User: What surface does this nanobody cover on its target, magnesium-dependent phosphatase-1 from Candida auris?

Target sequence: MWPKAIVLDLDYTIWPCWCDTHLSLPLSKALKTGIEDGRGFKLYLFDDVSSIVKLLSNSGVILIAASRTARPDIAEKLLTLFHIDDKPLISFFRSLQWGQGSKINHVEKAACELHIEEELRRGDVILFDDEARNRDVEEVNCYFFKINQNEGLTFPVFNEALEVWRKSRFGCL

Starting nanobody: QVQLVESGGGLVQAEGSLRLSCLVSGDIPEYYIMGWYRQAPGKQREFVARILPLGNIQYADSVRGRFTISKDNSKKTLYLQMGSLQPEDTAVYYCRLLTVDEYWGQGTQVTVSS

Modelled complex:
């Protein structure tokens, strides 16, 4: 059983930086899987992210990006430069939510745009985010699982989150 | 080499309608974002609407329900149908294409009088 949608925070959830302060323009692809900034800093997705995103896409889960970054232009550029196989990472997302307001607003706007408000109300939307303050999305029935910023989104955390979500929604299924 | 050329701007009375077009020349890769931004005098450029690679559409709150973005892949053209126009919509409107590179058109002026 899969949730209708998964919302992913970006900084320190899928890549190990704050894209608005840690990167210098211009940005370019570097080697097979990385990004290089204007000062030669190399950035990679956290190790499991590409495989998790591909799994979710193949399972029909709607992916939503949500970030409070002050530089959504840089975040968008990173999403276009990172690739999973031959596809840019941005092609896996159906909504991009920007703005320095609450993640509740991000989740509700995405649900409205994607016509999944009922699924949100039923608890079929999950947020992965490295910041504990974003647990407030539970006020709108979005599930929240905290990410360790040193590891990002990993298979152990992802699989445990799905187990907890399944048990909560469907009992011991 | 990709180039974007906007057209369709002009002077219109409040509550009127305009349709903007953005013609794309050159080779476009399979995955990209296209969208519209606008810049009013003395303000920063702001997001209006975009189409994501999977076809999902997003609008700024200020235009939701009044503007419709669309594209015609066979004509390599992005459209913005603007309805219920208000003086606050007065701006230069820019077409944007984002791939691994970012492309902007030169803009088209939209002026809404009361």

Advisor: It covers a helix bearing target Glu76, Lys77 and Thr80, the stretch from Lys87 to Leu96, and a second helix bearing Lys109 and Glu113. Numbering is sequential along each chain, not an antibody scheme. All structures and binding effects here come from computation, not experiment. Each candidate is compared with the template, the best design so far.

User: Binder Ile33 in CDR1 packs against target Ile90, and binder Arg96 in CDR3 forms a salt bridge with target Glu76. What do p.Ile33Trp and p.Arg96Asn do together?

Advisor: Computed binding goes down sharply, and no reliable pose emerges. Added bulk or lost charge could be responsible; this candidate cannot separate them.

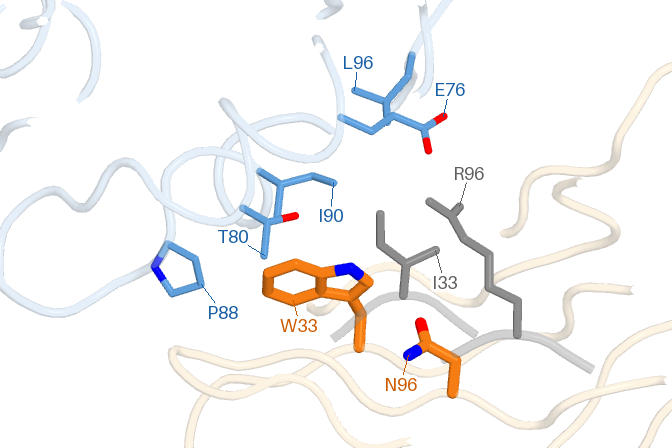
Mutations p.Ile33Trp and p.Arg96Asn near target Glu76 and Ile90, with old side chains gray, new ones orange and target residues blue. The close-ups each come from a single predicted structure, whose polar contacts are dashed; the text counts only contacts that most of the models share.

User: In CDR2, Gln58 hydrogen-bonds to target Ser95, Glu113 and the Leu96 backbone. How does p.Gln58Phe fare?

Advisor: It is far inferior by the score, and its placement is uncertain. A phenyl ring cannot make those hydrogen bonds, which probably matters.

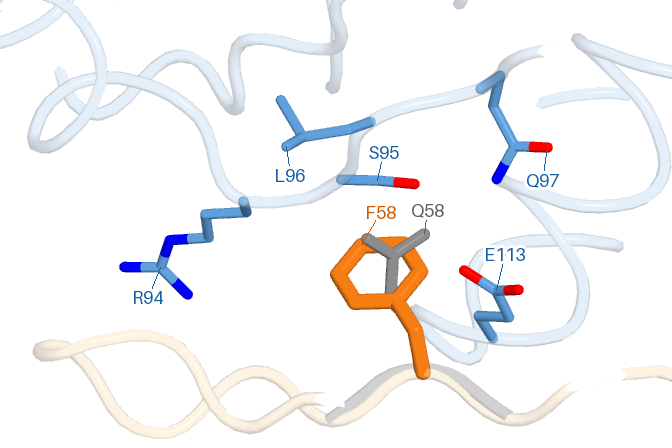
Mutation p.Gln58Phe overlaid on the template's pose, with target Ser95, Leu96 and Glu113.

User: CDR2's Leu54 rests against target Ser91 and Arg94. What about p.Leu54Ile?

Advisor: It is expected to hurt badly. No pose is dependable, though branching nearer the backbone may fit this spot poorly.

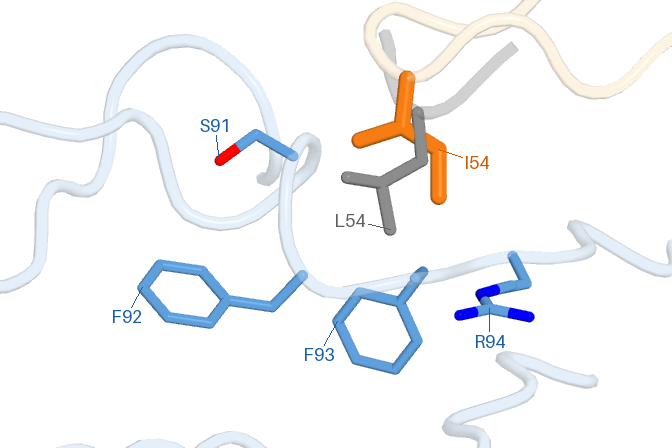
Mutation p.Leu54Ile near target Ser91 and Arg94.

User: Back at Gln58, with its bonds to target Ser95, Leu96 and Glu113, what does p.Gln58Glu do?

Advisor: It is computed to be strongly unfavorable, with no convincing pose. Like phenylalanine, glutamate lacks the amide's hydrogen-bond donor, and it may also repel target Glu113.

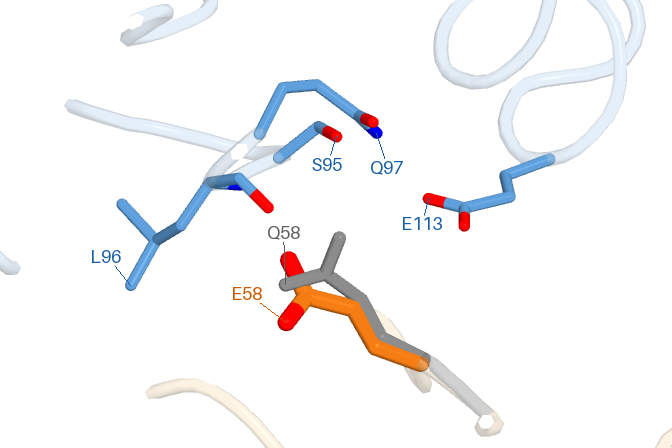
Mutation p.Gln58Glu overlaid on the template's pose, with target Ser95, Leu96 and Glu113.

User: Tyr31 in CDR1 lies against target Lys87, Pro88 and Ser91. And p.Tyr31Ala?

Advisor: Computed binding falls steeply. Alanine reaches only Pro88, while binder Thr99 loses its bond to target Thr80 and binder Val100 leaves target Leu81. The ring may help seat the whole nanobody.

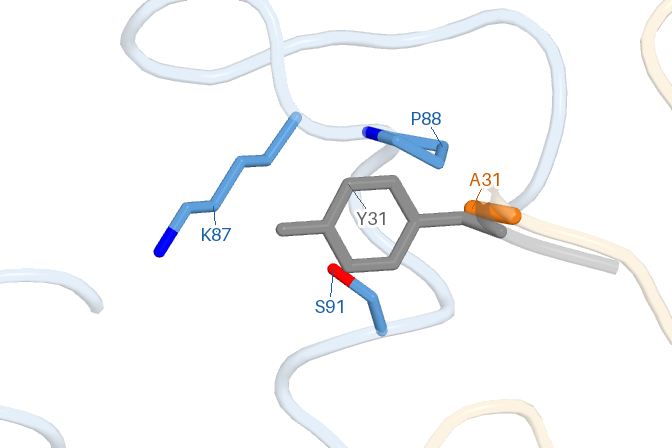
Mutation p.Tyr31Ala with target Lys87, Pro88 and Ser91.

User: What happens with p.Arg96His alone, at the binder's salt bridge to target Glu76?

Advisor: This candidate is much inferior by the score, and its pose is unresolved. Shorter and mostly neutral, histidine probably cannot sustain the bridge.

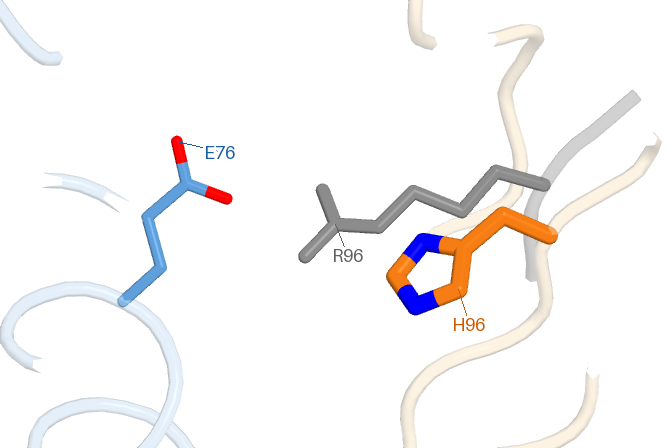
Mutation p.Arg96His with target Glu76.

User: Leu52 in CDR2 packs along target Arg94, Ser95 and Leu96. How about p.Leu52Asn?

Advisor: It is expected to hurt greatly, and it yields no trustworthy pose. A polar amide likely substitutes poorly for leucine's hydrophobic packing.

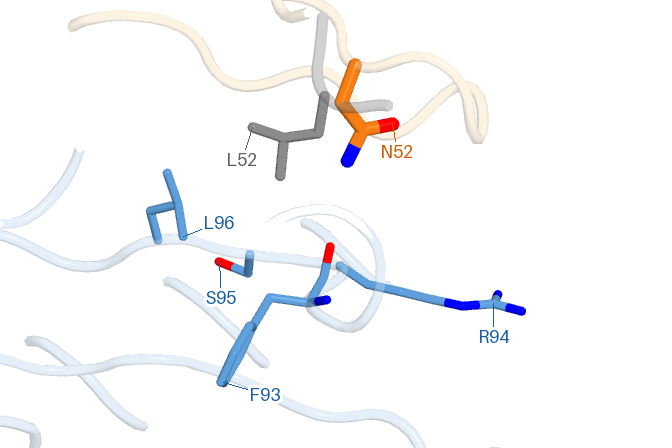
Mutation p.Leu52Asn overlaid on the template's pose, with target Arg94, Ser95 and Leu96.

User: Nearby, binder Asn56 leans on target Arg94. What comes of p.Asn56Met?

Advisor: Computed binding drops a long way, with no clear placement. A longer, nonpolar side chain may suit this charged neighbor poorly.

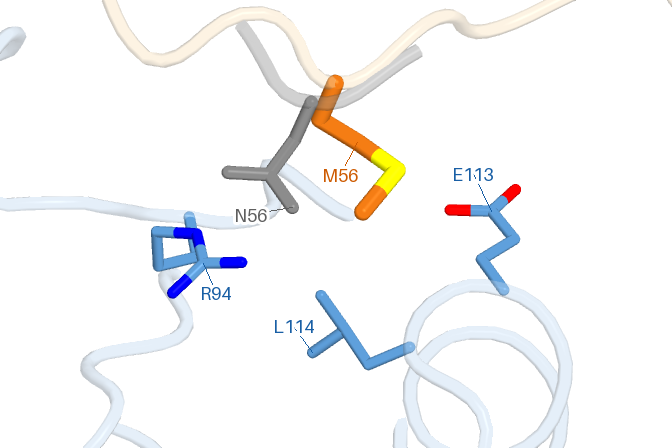
Mutation p.Asn56Met near target Arg94, Glu113 and Leu114.

User: Binder Leu54 contacts target Ser91 and Arg94, and the backbone of CDR3's Thr99 hydrogen-bonds to target Thr80. What about p.Leu54Ala with p.Thr99Ser?

Advisor: The pair is superior by the score and becomes the template. Ala54 only grazes target Ser91, Phe93 and Arg94, while Ser99 keeps the backbone bond. Leucine's bulk seems dispensable, but the contacts do not explain the gain, and neither mutation can be credited alone.

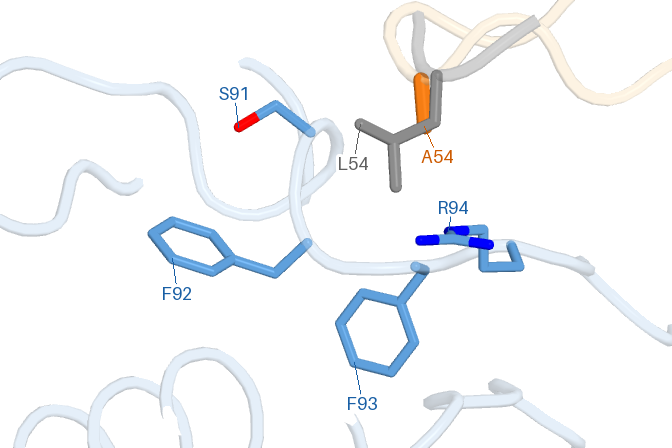
Mutation p.Leu54Ala with target Ser91, Phe93 and Arg94.

User: What does p.Leu52Ala do, where leucine spans target Arg94 to Leu96?

Advisor: It is computed to be very unfavorable, without a credible pose. A methyl group probably leaves too much space unfilled.

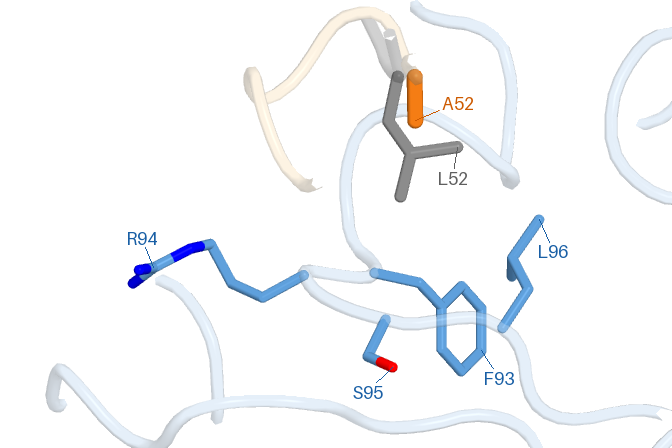
Mutation p.Leu52Ala with target Arg94, Ser95 and Leu96.

User: CDR2's Tyr59 just brushes target Lys109. How does p.Tyr59Trp compare?

Advisor: It is inferior by the score. Tryptophan skims target Lys109 and Glu113, while framework Arg64 loses both its salt bridge to Glu113 and its like-charge proximity to Lys109. Losing the bridge may be the greater cost.

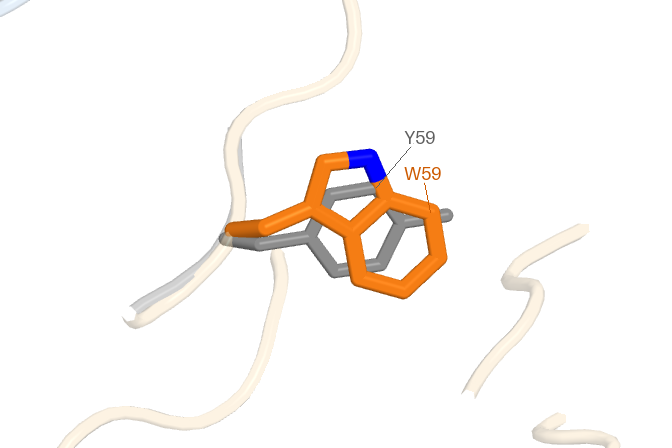
Mutation p.Tyr59Trp, with no target residue close enough to draw.

User: Binder Asn56 still sits against target Arg94. What about p.Asn56Asp?

Advisor: Computed binding goes up, and the template takes this mutation. Aspartate keeps the packing and adds a salt bridge to Arg94. Unlike methionine, it offers a complementary charge at asparagine's size, which likely explains the gain.

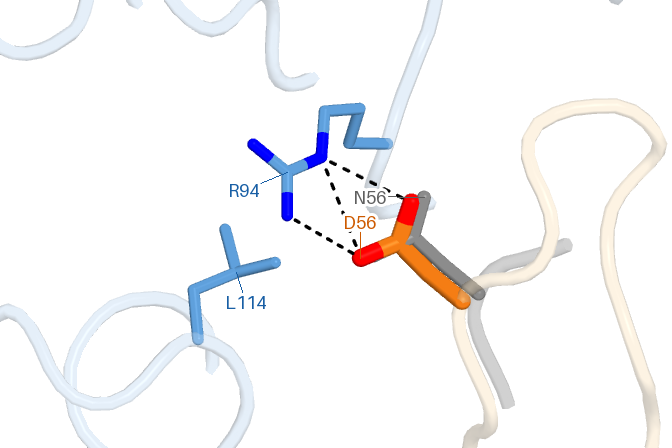
Mutation p.Asn56Asp with target Arg94 and Leu114.

User: And p.Leu52Ile, at the leucine covering target Arg94, Ser95 and Leu96?

Advisor: It is expected to hurt severely. Isoleucine retains Arg94 and Leu96 but misses Ser95, and binder Leu98 picks up target Lys77. Taken with asparagine and alanine, this suggests leucine's shape matters as well as its hydrophobicity.

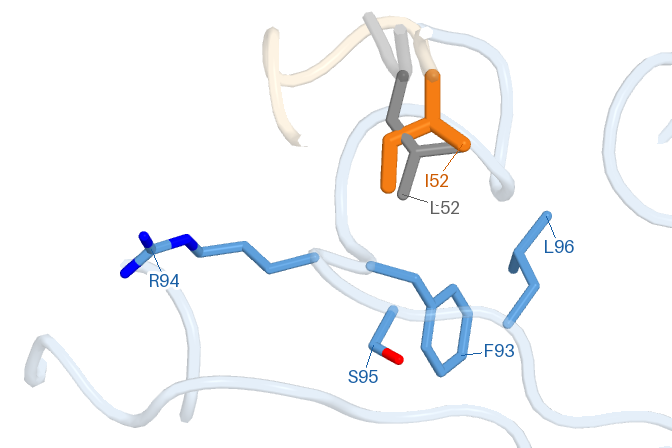
Mutation p.Leu52Ile with target Arg94, Ser95 and Leu96.

User: Arg50 in CDR2 also forms a salt bridge with target Glu76. What follows from p.Arg50Val?

Advisor: It is computed to be unfavorable. Valine makes no lasting target contact, and binder Gln58 loses its hold on target Ser95 and Glu113. Arginine may both pair with the acid and position that glutamine.

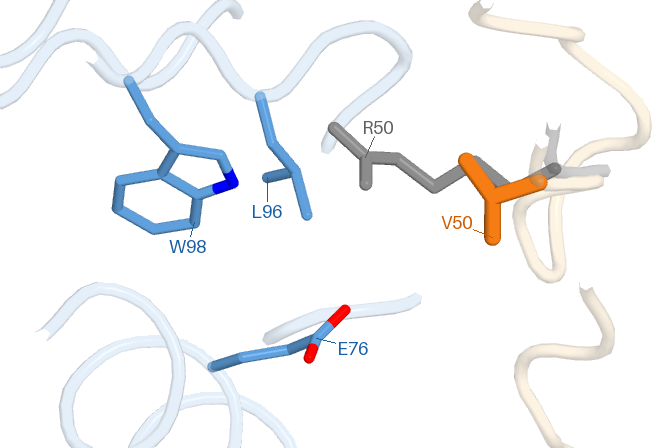
Mutation p.Arg50Val with target Glu76, Leu96 and Trp98.

User: The backbone of Val100 in CDR3 hydrogen-bonds to target Lys77. How does p.Val100Glu fare?

Advisor: It is expected to help, and it joins the template. Glutamate preserves that bond, packs against target Lys29, Leu81 and His83, and forms a salt bridge with Lys29. Its reach and charge probably both contribute.

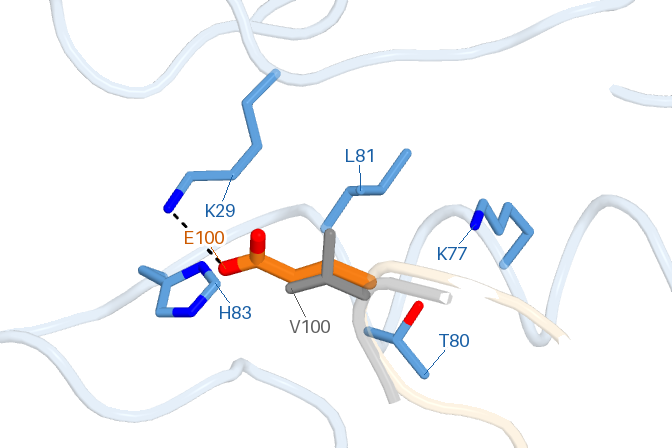
Mutation p.Val100Glu with target Lys29, Lys77, Leu81 and His83.

User: Met34 in CDR1 has no consistent target contact. What about p.Met34Leu?

Advisor: Computed binding is essentially unchanged, so the template keeps methionine. Leucine makes no consistent contact either, which likely explains the indifference.

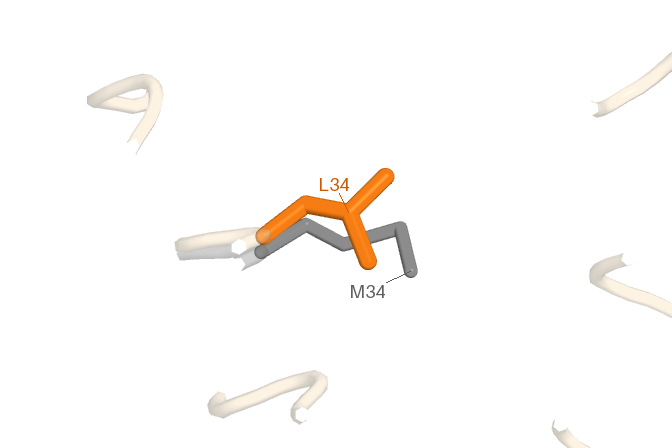
Mutation p.Met34Leu, with no target residue close enough to draw.

User: CDR3's Asp101 lightly touches target Lys77. And p.Asp101Gln?

Advisor: It is about level by the score, so aspartate stays. Glutamine's contact is just as faint, suggesting the charge contributes little here.

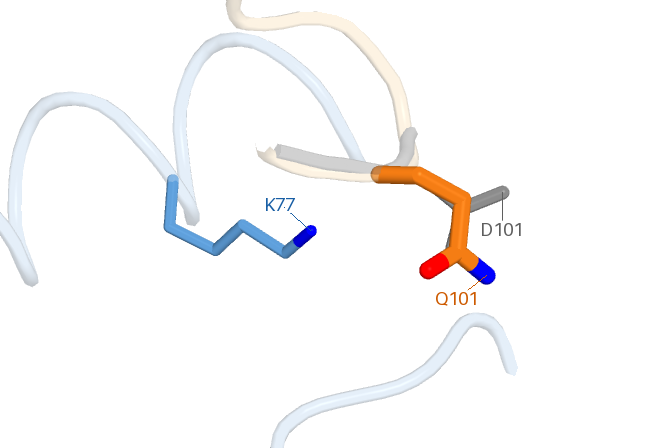
Mutation p.Asp101Gln with target Lys77.

User: Which design is best overall?

Advisor: The one carrying p.Leu54Ala, p.Asn56Asp, p.Thr99Ser and p.Val100Glu. It is far superior to the start by the score, and its interface is predicted with confidence.

Final nanobody: QVQLVESGGGLVQAEGSLRLSCLVSGDIPEYYIMGWYRQAPGKQREFVARILPAGDIQYADSVRGRFTISKDNSKKTLYLQMGSLQPEDTAVYYCRLLSEDEYWGQGTQVTVSS

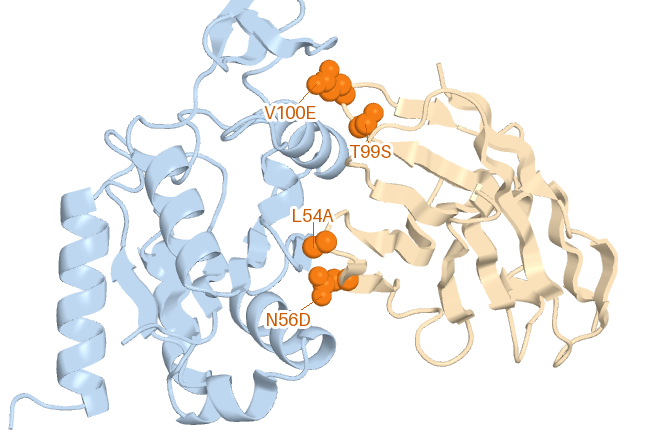
The final complex, with the target pale blue, the binder pale orange and side chains that differ from the start as orange spheres.

User: What does this target want from a binder?

Advisor: The predictions favor complementary charges around closely fitted packing. Binder Arg50 and Arg96 pair with target Glu76, while acids at binder positions 56 and 100 meet target Arg94 and Lys29. Framework Asp61 and Arg64 bridge to target Lys109 and Glu113, though neither is mutated directly.

Along the target's Lys87 to Leu96 stretch, the predictions favor the binder's aromatic Tyr31, the shape of its Leu52 and the hydrogen-bonding amide of its Gln58. Binder position 54 can be small, at least alongside Ser99, and positions 34 and 101 tolerate the swaps tried.

They disfavor removing either arginine facing target Glu76, shrinking binder Tyr31, or replacing binder Leu52 or Gln58 even with close relatives. Also to be avoided in the binder, by these predictions, are isoleucine at 54, methionine at 56 and tryptophan at 59.